Interviewer: The target is an RNA-binding protein from Bdellovibrio bacteriovorus, possibly just one domain: MLAENMTQDADIRDRLAKVLESVIQEMTSCYEQVEVTFAAGDKTTVYKVTVPQEFRGKLIGSQGKNITSLRNIIGAMAGNHGFRAIIELVI

The starting design is an 88-residue minibinder: MNIERFAKALKELLKLAIESNGNDEKLVKIFGKLIKVLAKIKENKKKAKDKMKEVIKELKKLPSDLAKGIIFLIEEFYKSLKKEVDND

Modelled complex:
């Protein structure tokens, strides 16, 4: 049936990436060049966030509060699914 | 910031968070209220703003790191919503 077996564990990592991408697009008002990909390791998934340099300040936020909130959210949700997640900003 | 687009992104985030934390009845209830408020923004921004303020108070009582991250995002959204309502 429509990818239901494919949507188990890989689905959650991909779903987190898509949600994170949408939130970042709206936080920064950058819609064209925001990309969130991930690399799943044994215990840790690294979400790699690409944004243009001129929008990085909006992603990080005052005192890092924007990026910290995203890290708290993604980390907690990943933990509930049995893996660690970190966010890496790609230069 | 596009309020309606951001509300849609926040609803999707909250739905996924509820799926991940279904055993936490308080969290599910409060996140569900947030989703309902976000869904009403197109109908009545002023009423949604007033309801959002009420739900934020409940949200702040949740002790989890997930709630802390959501609180920050929702408060940033609320500031933008309030500004848009006040300028109308």

Where do they meet?

Designer: Binder helices 1 and 4 cover a hydrophobic patch on the target's helices, including Val19, Val23, Ile73 and Met77. Around it lie the target's polar Arg15, Glu26, Asn66, Asn80 and His81. The structures and every shift in binding are computed, with no measurement to confirm them.

Interviewer: With the starting design as incumbent, what does the mutation F6W do?

Designer: Computed binding stays about level. Binder Phe6 rests against target Glu26, and tryptophan also reaches Val23 and Met27. However, binder Leu73 loses that methionine, perhaps cancelling the gain. The incumbent stays.

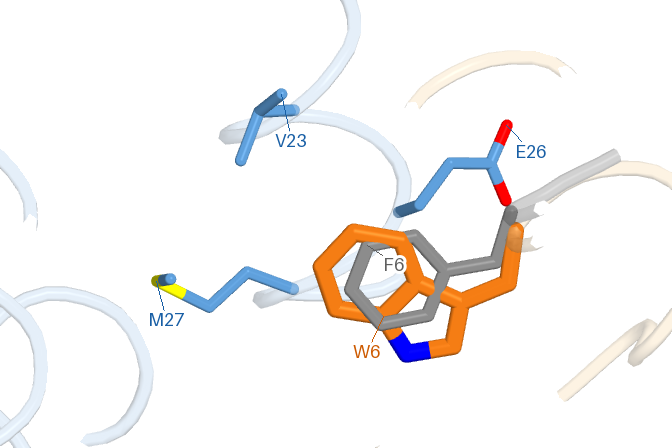
F6W, with the old side chain gray, the new one orange, and target Val23, Glu26 and Met27 blue. Here and below, any dashes link polar atoms that lie close in one sampled model; a bond that most other predictions lack is treated as absent in the text.

Interviewer: How about E12V, L16N, S20R and L73M together?

Designer: Computed binding goes down sharply, and the binder sits differently. Its Leu16 lay among target Ile12, Arg15, Leu16 and Met77, whereas asparagine hydrogen-bonds to target Asn66. Binder residue 20 leaves target His81 and, as arginine, approaches the like-charged Lys58. Losing a hydrophobic anchor may drive the shift, but no mutation is isolated.

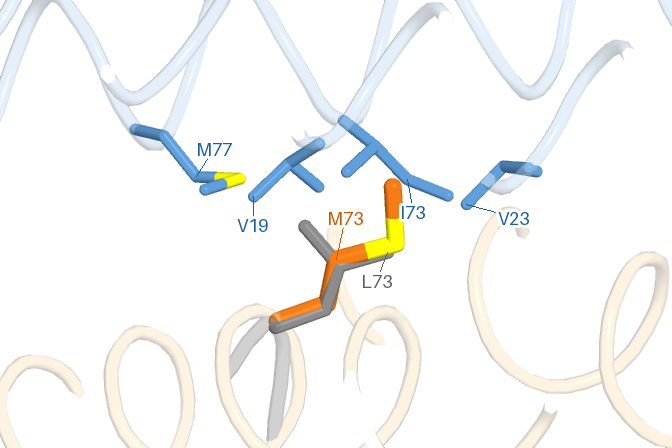
L73M near target Val19, Val23, Ile73 and Met77, with the old binder overlaid on the new pose.

Interviewer: And S20Q alone?

Designer: Computed binding goes down. Like binder Ser20, glutamine hydrogen-bonds to target His81, and it adds contact with Ile12. The contacts don't explain the loss, though a longer, flexible side chain may cost more to hold still.

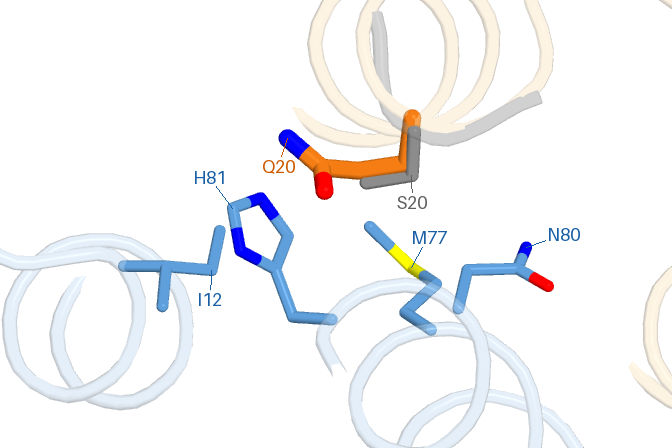
S20Q beside target Ile12, Met77, Asn80 and His81.

Interviewer: What does A9G do?

Designer: It sends computed binding far down. Binder Ala9, in helix 1, nestles against target Ser22 and Val23, while the glycine variant has no reliable placement. Glycine removes the contacting methyl group and probably loosens the helix.

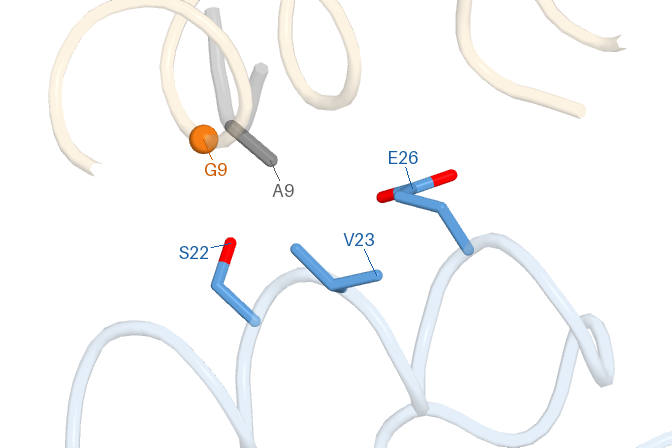
A9G beside target Ser22, Val23 and Glu26.

Interviewer: What about I41V, D65E, F72R and E76R?

Designer: Computed binding hardly moves, so none is kept. In binder helix 4, Arg72 retains phenylalanine's contacts with target Lys65 and Ser69 and hydrogen-bonds to Asn66. Binder Arg76 gains a hydrogen bond to target Met27's backbone, while binder positions 41 and 65 still make little or no contact. The new bonds may only repay the cost of displacing water.

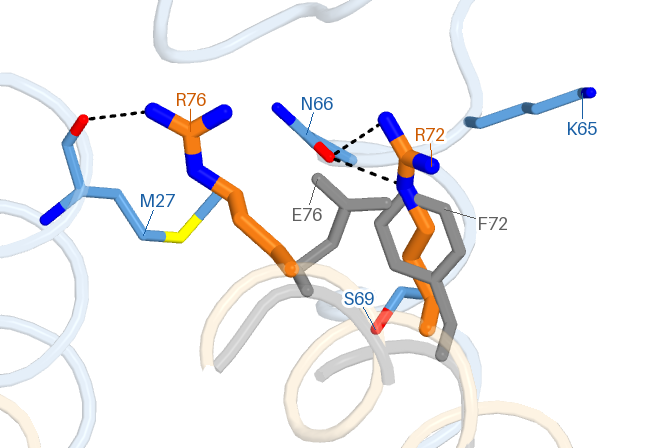
F72R and E76R with target Met27, Lys65, Asn66 and Ser69.

Interviewer: And L13P, S20T, L66I and F72M?

Designer: Computed binding goes down steeply, and no convincing complex forms. Binder Leu13 lay against target Val19 and Ile73. Proline there could disrupt helix 1, although the other mutations may contribute.

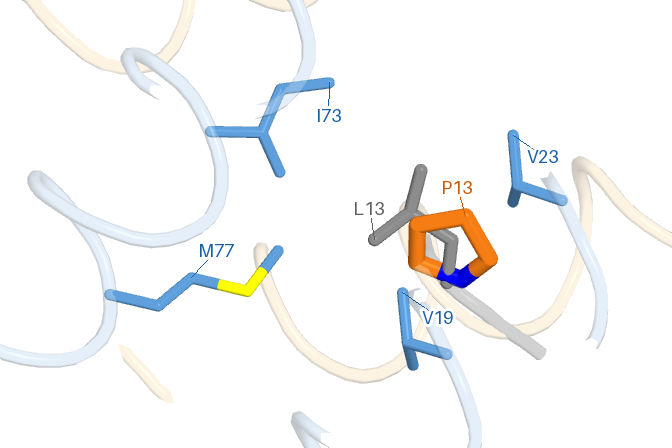
L13P facing target Val19, Val23, Ile73 and Met77.

Interviewer: How does L66F fare?

Designer: Computed binding goes down. Both side chains reach from binder helix 4 to target Ile73, Ala76 and Met77, so the contacts offer no explanation. Possibly the rigid ring fits less comfortably.

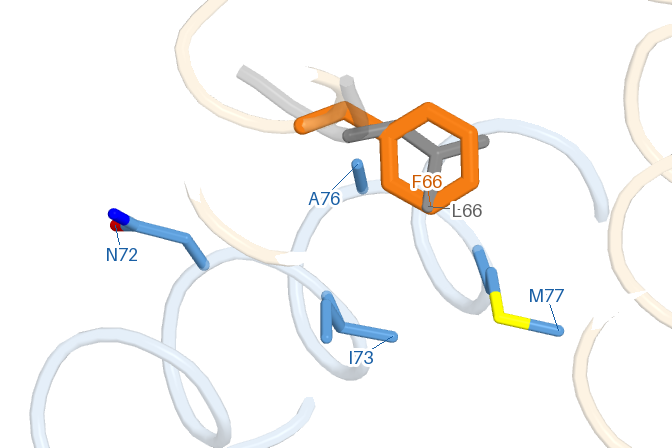
L66F beside target Asn72, Ile73, Ala76 and Met77.

Interviewer: What happens with L13R?

Designer: Computed binding goes a long way down, with no dependable docking. Where leucine met target Val19 and Ile73, arginine would put a charge into the hydrophobic centre, probably without a partner to compensate for burying it.

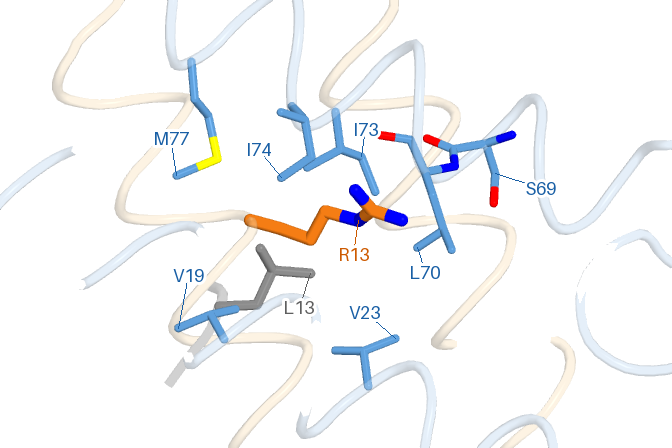
L13R overlaid on the earlier pose, near target Val19, Val23, Ile73 and Met77.

Interviewer: Take M1E, L16F, I70A and L73Q together.

Designer: Computed binding goes down heavily, leaving the placement uncertain. Binder Ile70 and Leu73 both touched target Ile73, so shrinking one and making the other polar plausibly weakens helix 4's grip. Binder Phe16 might also crowd leucine's old site, but these effects can't be separated.

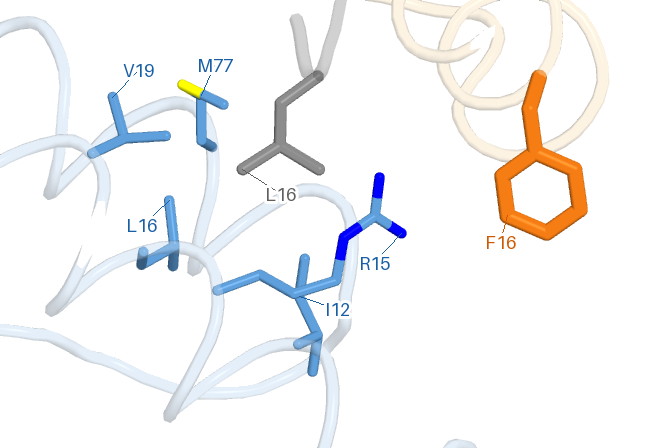
L16F overlaid on the earlier pose, among target Ile12, Arg15, Leu16, Val19 and Met77.

Interviewer: What does F72H do?

Designer: Computed binding goes up, and this variant becomes the incumbent. Binder Phe72 leaned on target Lys65, Asn66 and Ser69, all polar. Histidine keeps a ring against Lys65 and Ser69 while hydrogen-bonding to Asn66. Arginine made that bond in a variant that gained nothing, so the benefit may lie in combining it with a compact ring.

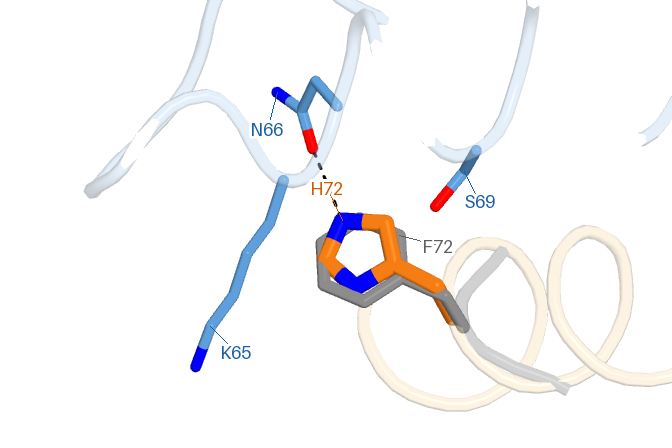
F72H beside target Lys65, Asn66 and Ser69.

Interviewer: From there, what about R5F, N21E, G69L and H72E?

Designer: Computed binding goes far down, and the complex becomes unreliable. The variant gives up binder Arg5, which formed a salt bridge with target Glu26, and binder His72, which bonded to target Asn66. Binder Gly69 only grazed target Ser69, Asn72 and Ile73, yet leucine may lack room there. Any of these could matter.

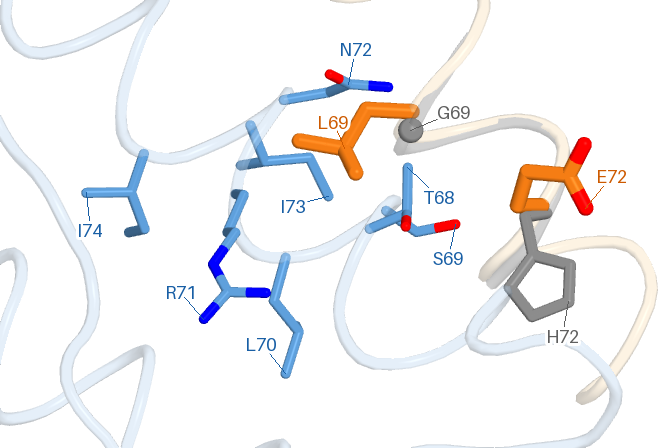
H72E and G69L overlaid on the earlier pose, near target Ser69, Asn72 and Ile73.

Interviewer: And M1R, N2Q, R5Q and A9L?

Designer: Computed binding goes down sharply. Binder Gln5 merely brushes target Glu26, without the salt bridge. Binder Leu9 keeps alanine's contacts and adds Glu26, but binder Leu13, Leu16 and Ala17 lose target Val19, Leu16 and Met77, respectively. The extra bulk may lever helix 1 away, though the lost charge is also suspect.

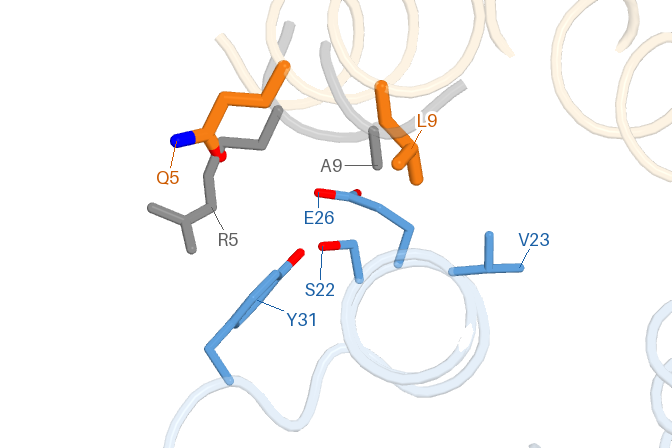
A9L and R5Q with target Ser22, Val23, Glu26 and Tyr31.

Interviewer: How about N21F?

Designer: Computed binding is essentially unchanged, and the incumbent stands. This binder loop residue trades a hydrogen bond to target Asn80 for packing against Ala76, Met77 and Asn80, apparently an even exchange.

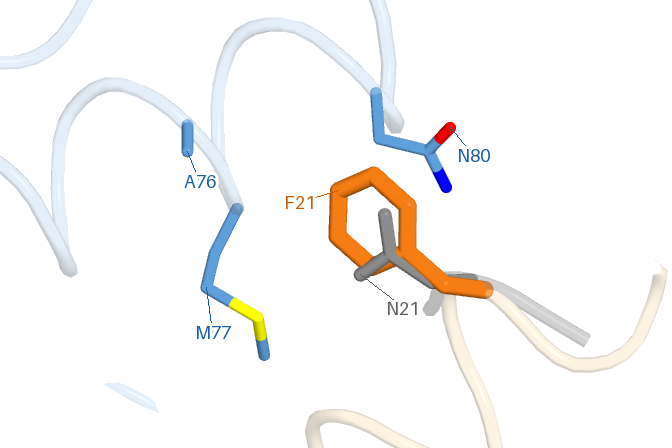
N21F beside target Ala76, Met77 and Asn80.

Interviewer: What comes of A9Q, E19D, N21T and L73A?

Designer: They take computed binding far down, with no trustworthy pose. Glutamine may be too large for binder Ala9's place against target Ser22 and Val23. Shortening binder Glu19 could also strain its salt bridge with target Arg15, and L73A removes hydrophobic surface. The cause remains unresolved.

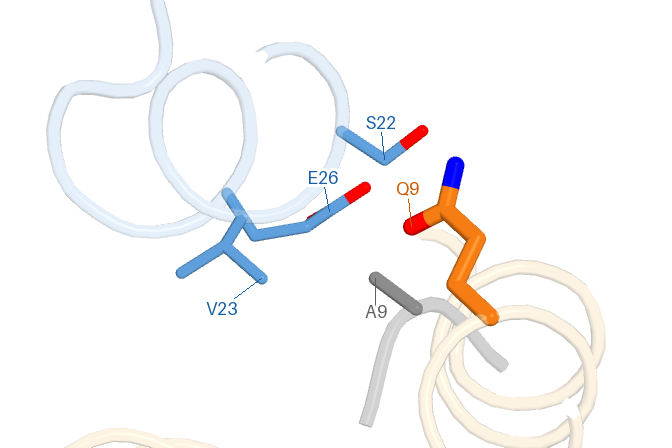
A9Q beside target Ser22, Val23 and Glu26.

Interviewer: And L13M?

Designer: Computed binding holds roughly steady, so leucine stays. Both side chains touch target Val19, Val23 and Ile73, suggesting that a similarly sized hydrophobic residue serves equally well.

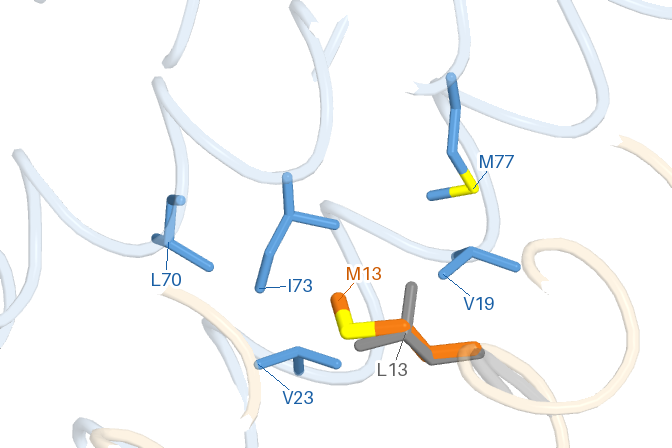
L13M facing target Val19, Val23, Leu70, Ile73 and Met77.

Interviewer: What about L13M, S20T, N21F and I70F?

Designer: Computed binding goes up, making this the incumbent. Binder Thr20 keeps serine's hydrogen bond to target His81, packs against Met77, Asn80 and His81, and adds a backbone hydrogen bond with Asn80. That may replace the bond lost when binder Phe21 settles over target Ala76, Met77 and Asn80. Binder Met13 and Phe70 retain their predecessors' partners, while binder Ala17 and Leu66 lose target Met77.

L13M and N21F were each neutral alone, which points to S20T, I70F or cooperation among the mutations, without singling one out.

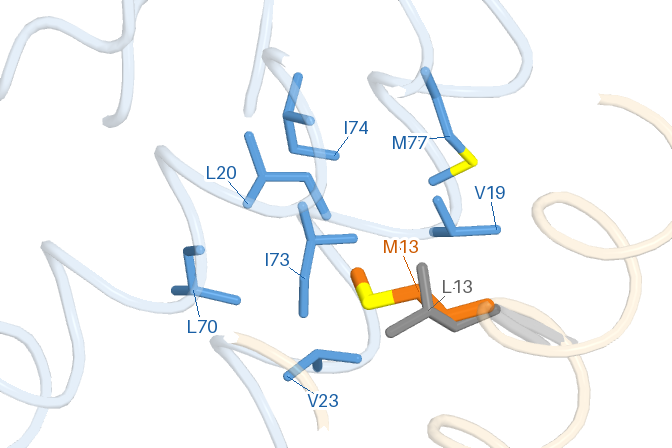
L13M amid target Val19, Leu20, Val23, Ile73 and Met77.

Interviewer: And R5Y, E12W, F70E and H72S?

Designer: Computed binding goes down steeply, and the binder finds no clear position. Tyrosine cannot reproduce binder Arg5's salt bridge with target Glu26, and binder Glu70 would bring charge beside target Ile73. H72S also removes the ring that lay against target Lys65 and Ser69. Each is a possible cause.

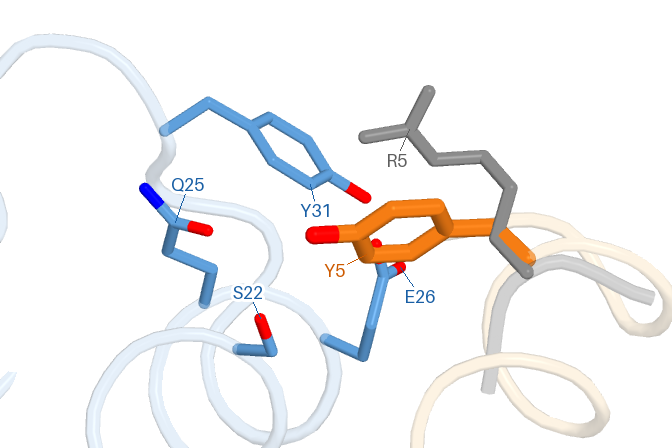
R5Y overlaid on the earlier pose, near target Ser22, Gln25, Glu26 and Tyr31.

Interviewer: Which design comes out best overall?

Designer: The one carrying L13M, S20T, N21F, I70F and F72H. Its computed binding is up on the start, and its interface is confidently predicted: MNIERFAKALKEMLKLAIETFGNDEKLVKIFGKLIKVLAKIKENKKKAKDKMKEVIKELKKLPSDLAKGFIHLIEEFYKSLKKEVDND

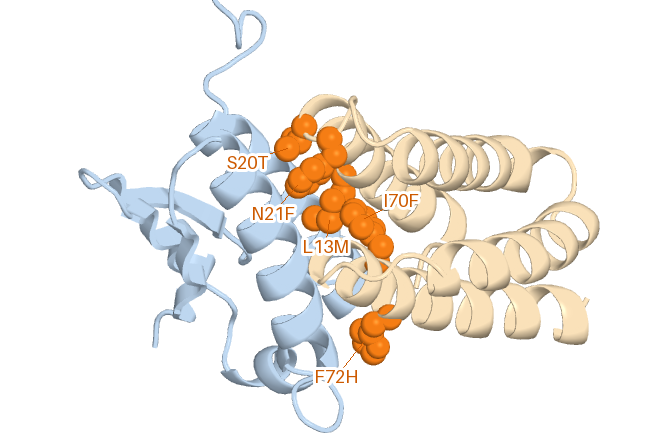
The final complex, with the target pale blue, the binder pale orange and the mutated side chains as orange spheres.

Interviewer: So what does this target want from a binder?

Designer: The predictions favor a hydrophobic centre. That means leucine or methionine at binder position 13, facing target Val19, Val23 and Ile73, with binder Leu16 alongside. On helix 4, binder Leu66, Leu73 and a hydrophobic residue at 70 gather around target Ile73. Alanine suits binder position 9, against target Ser22 and Val23.

At the rim, they favor matched polar partners: binder Arg5 for target Glu26, binder Glu19 for target Arg15, and binder His72 for target Asn66. A small hydroxyl side chain at binder position 20 suits target His81, and binder position 21 accepts asparagine or phenylalanine.

Single binder mutations argue against glycine at 9, arginine at 13, glutamine at 20 and phenylalanine at 66. Less directly, the combined variants warn against bulk at 9 or 69, proline in helix 1, losing the salt bridges, and small or polar replacements in the hydrophobic centre.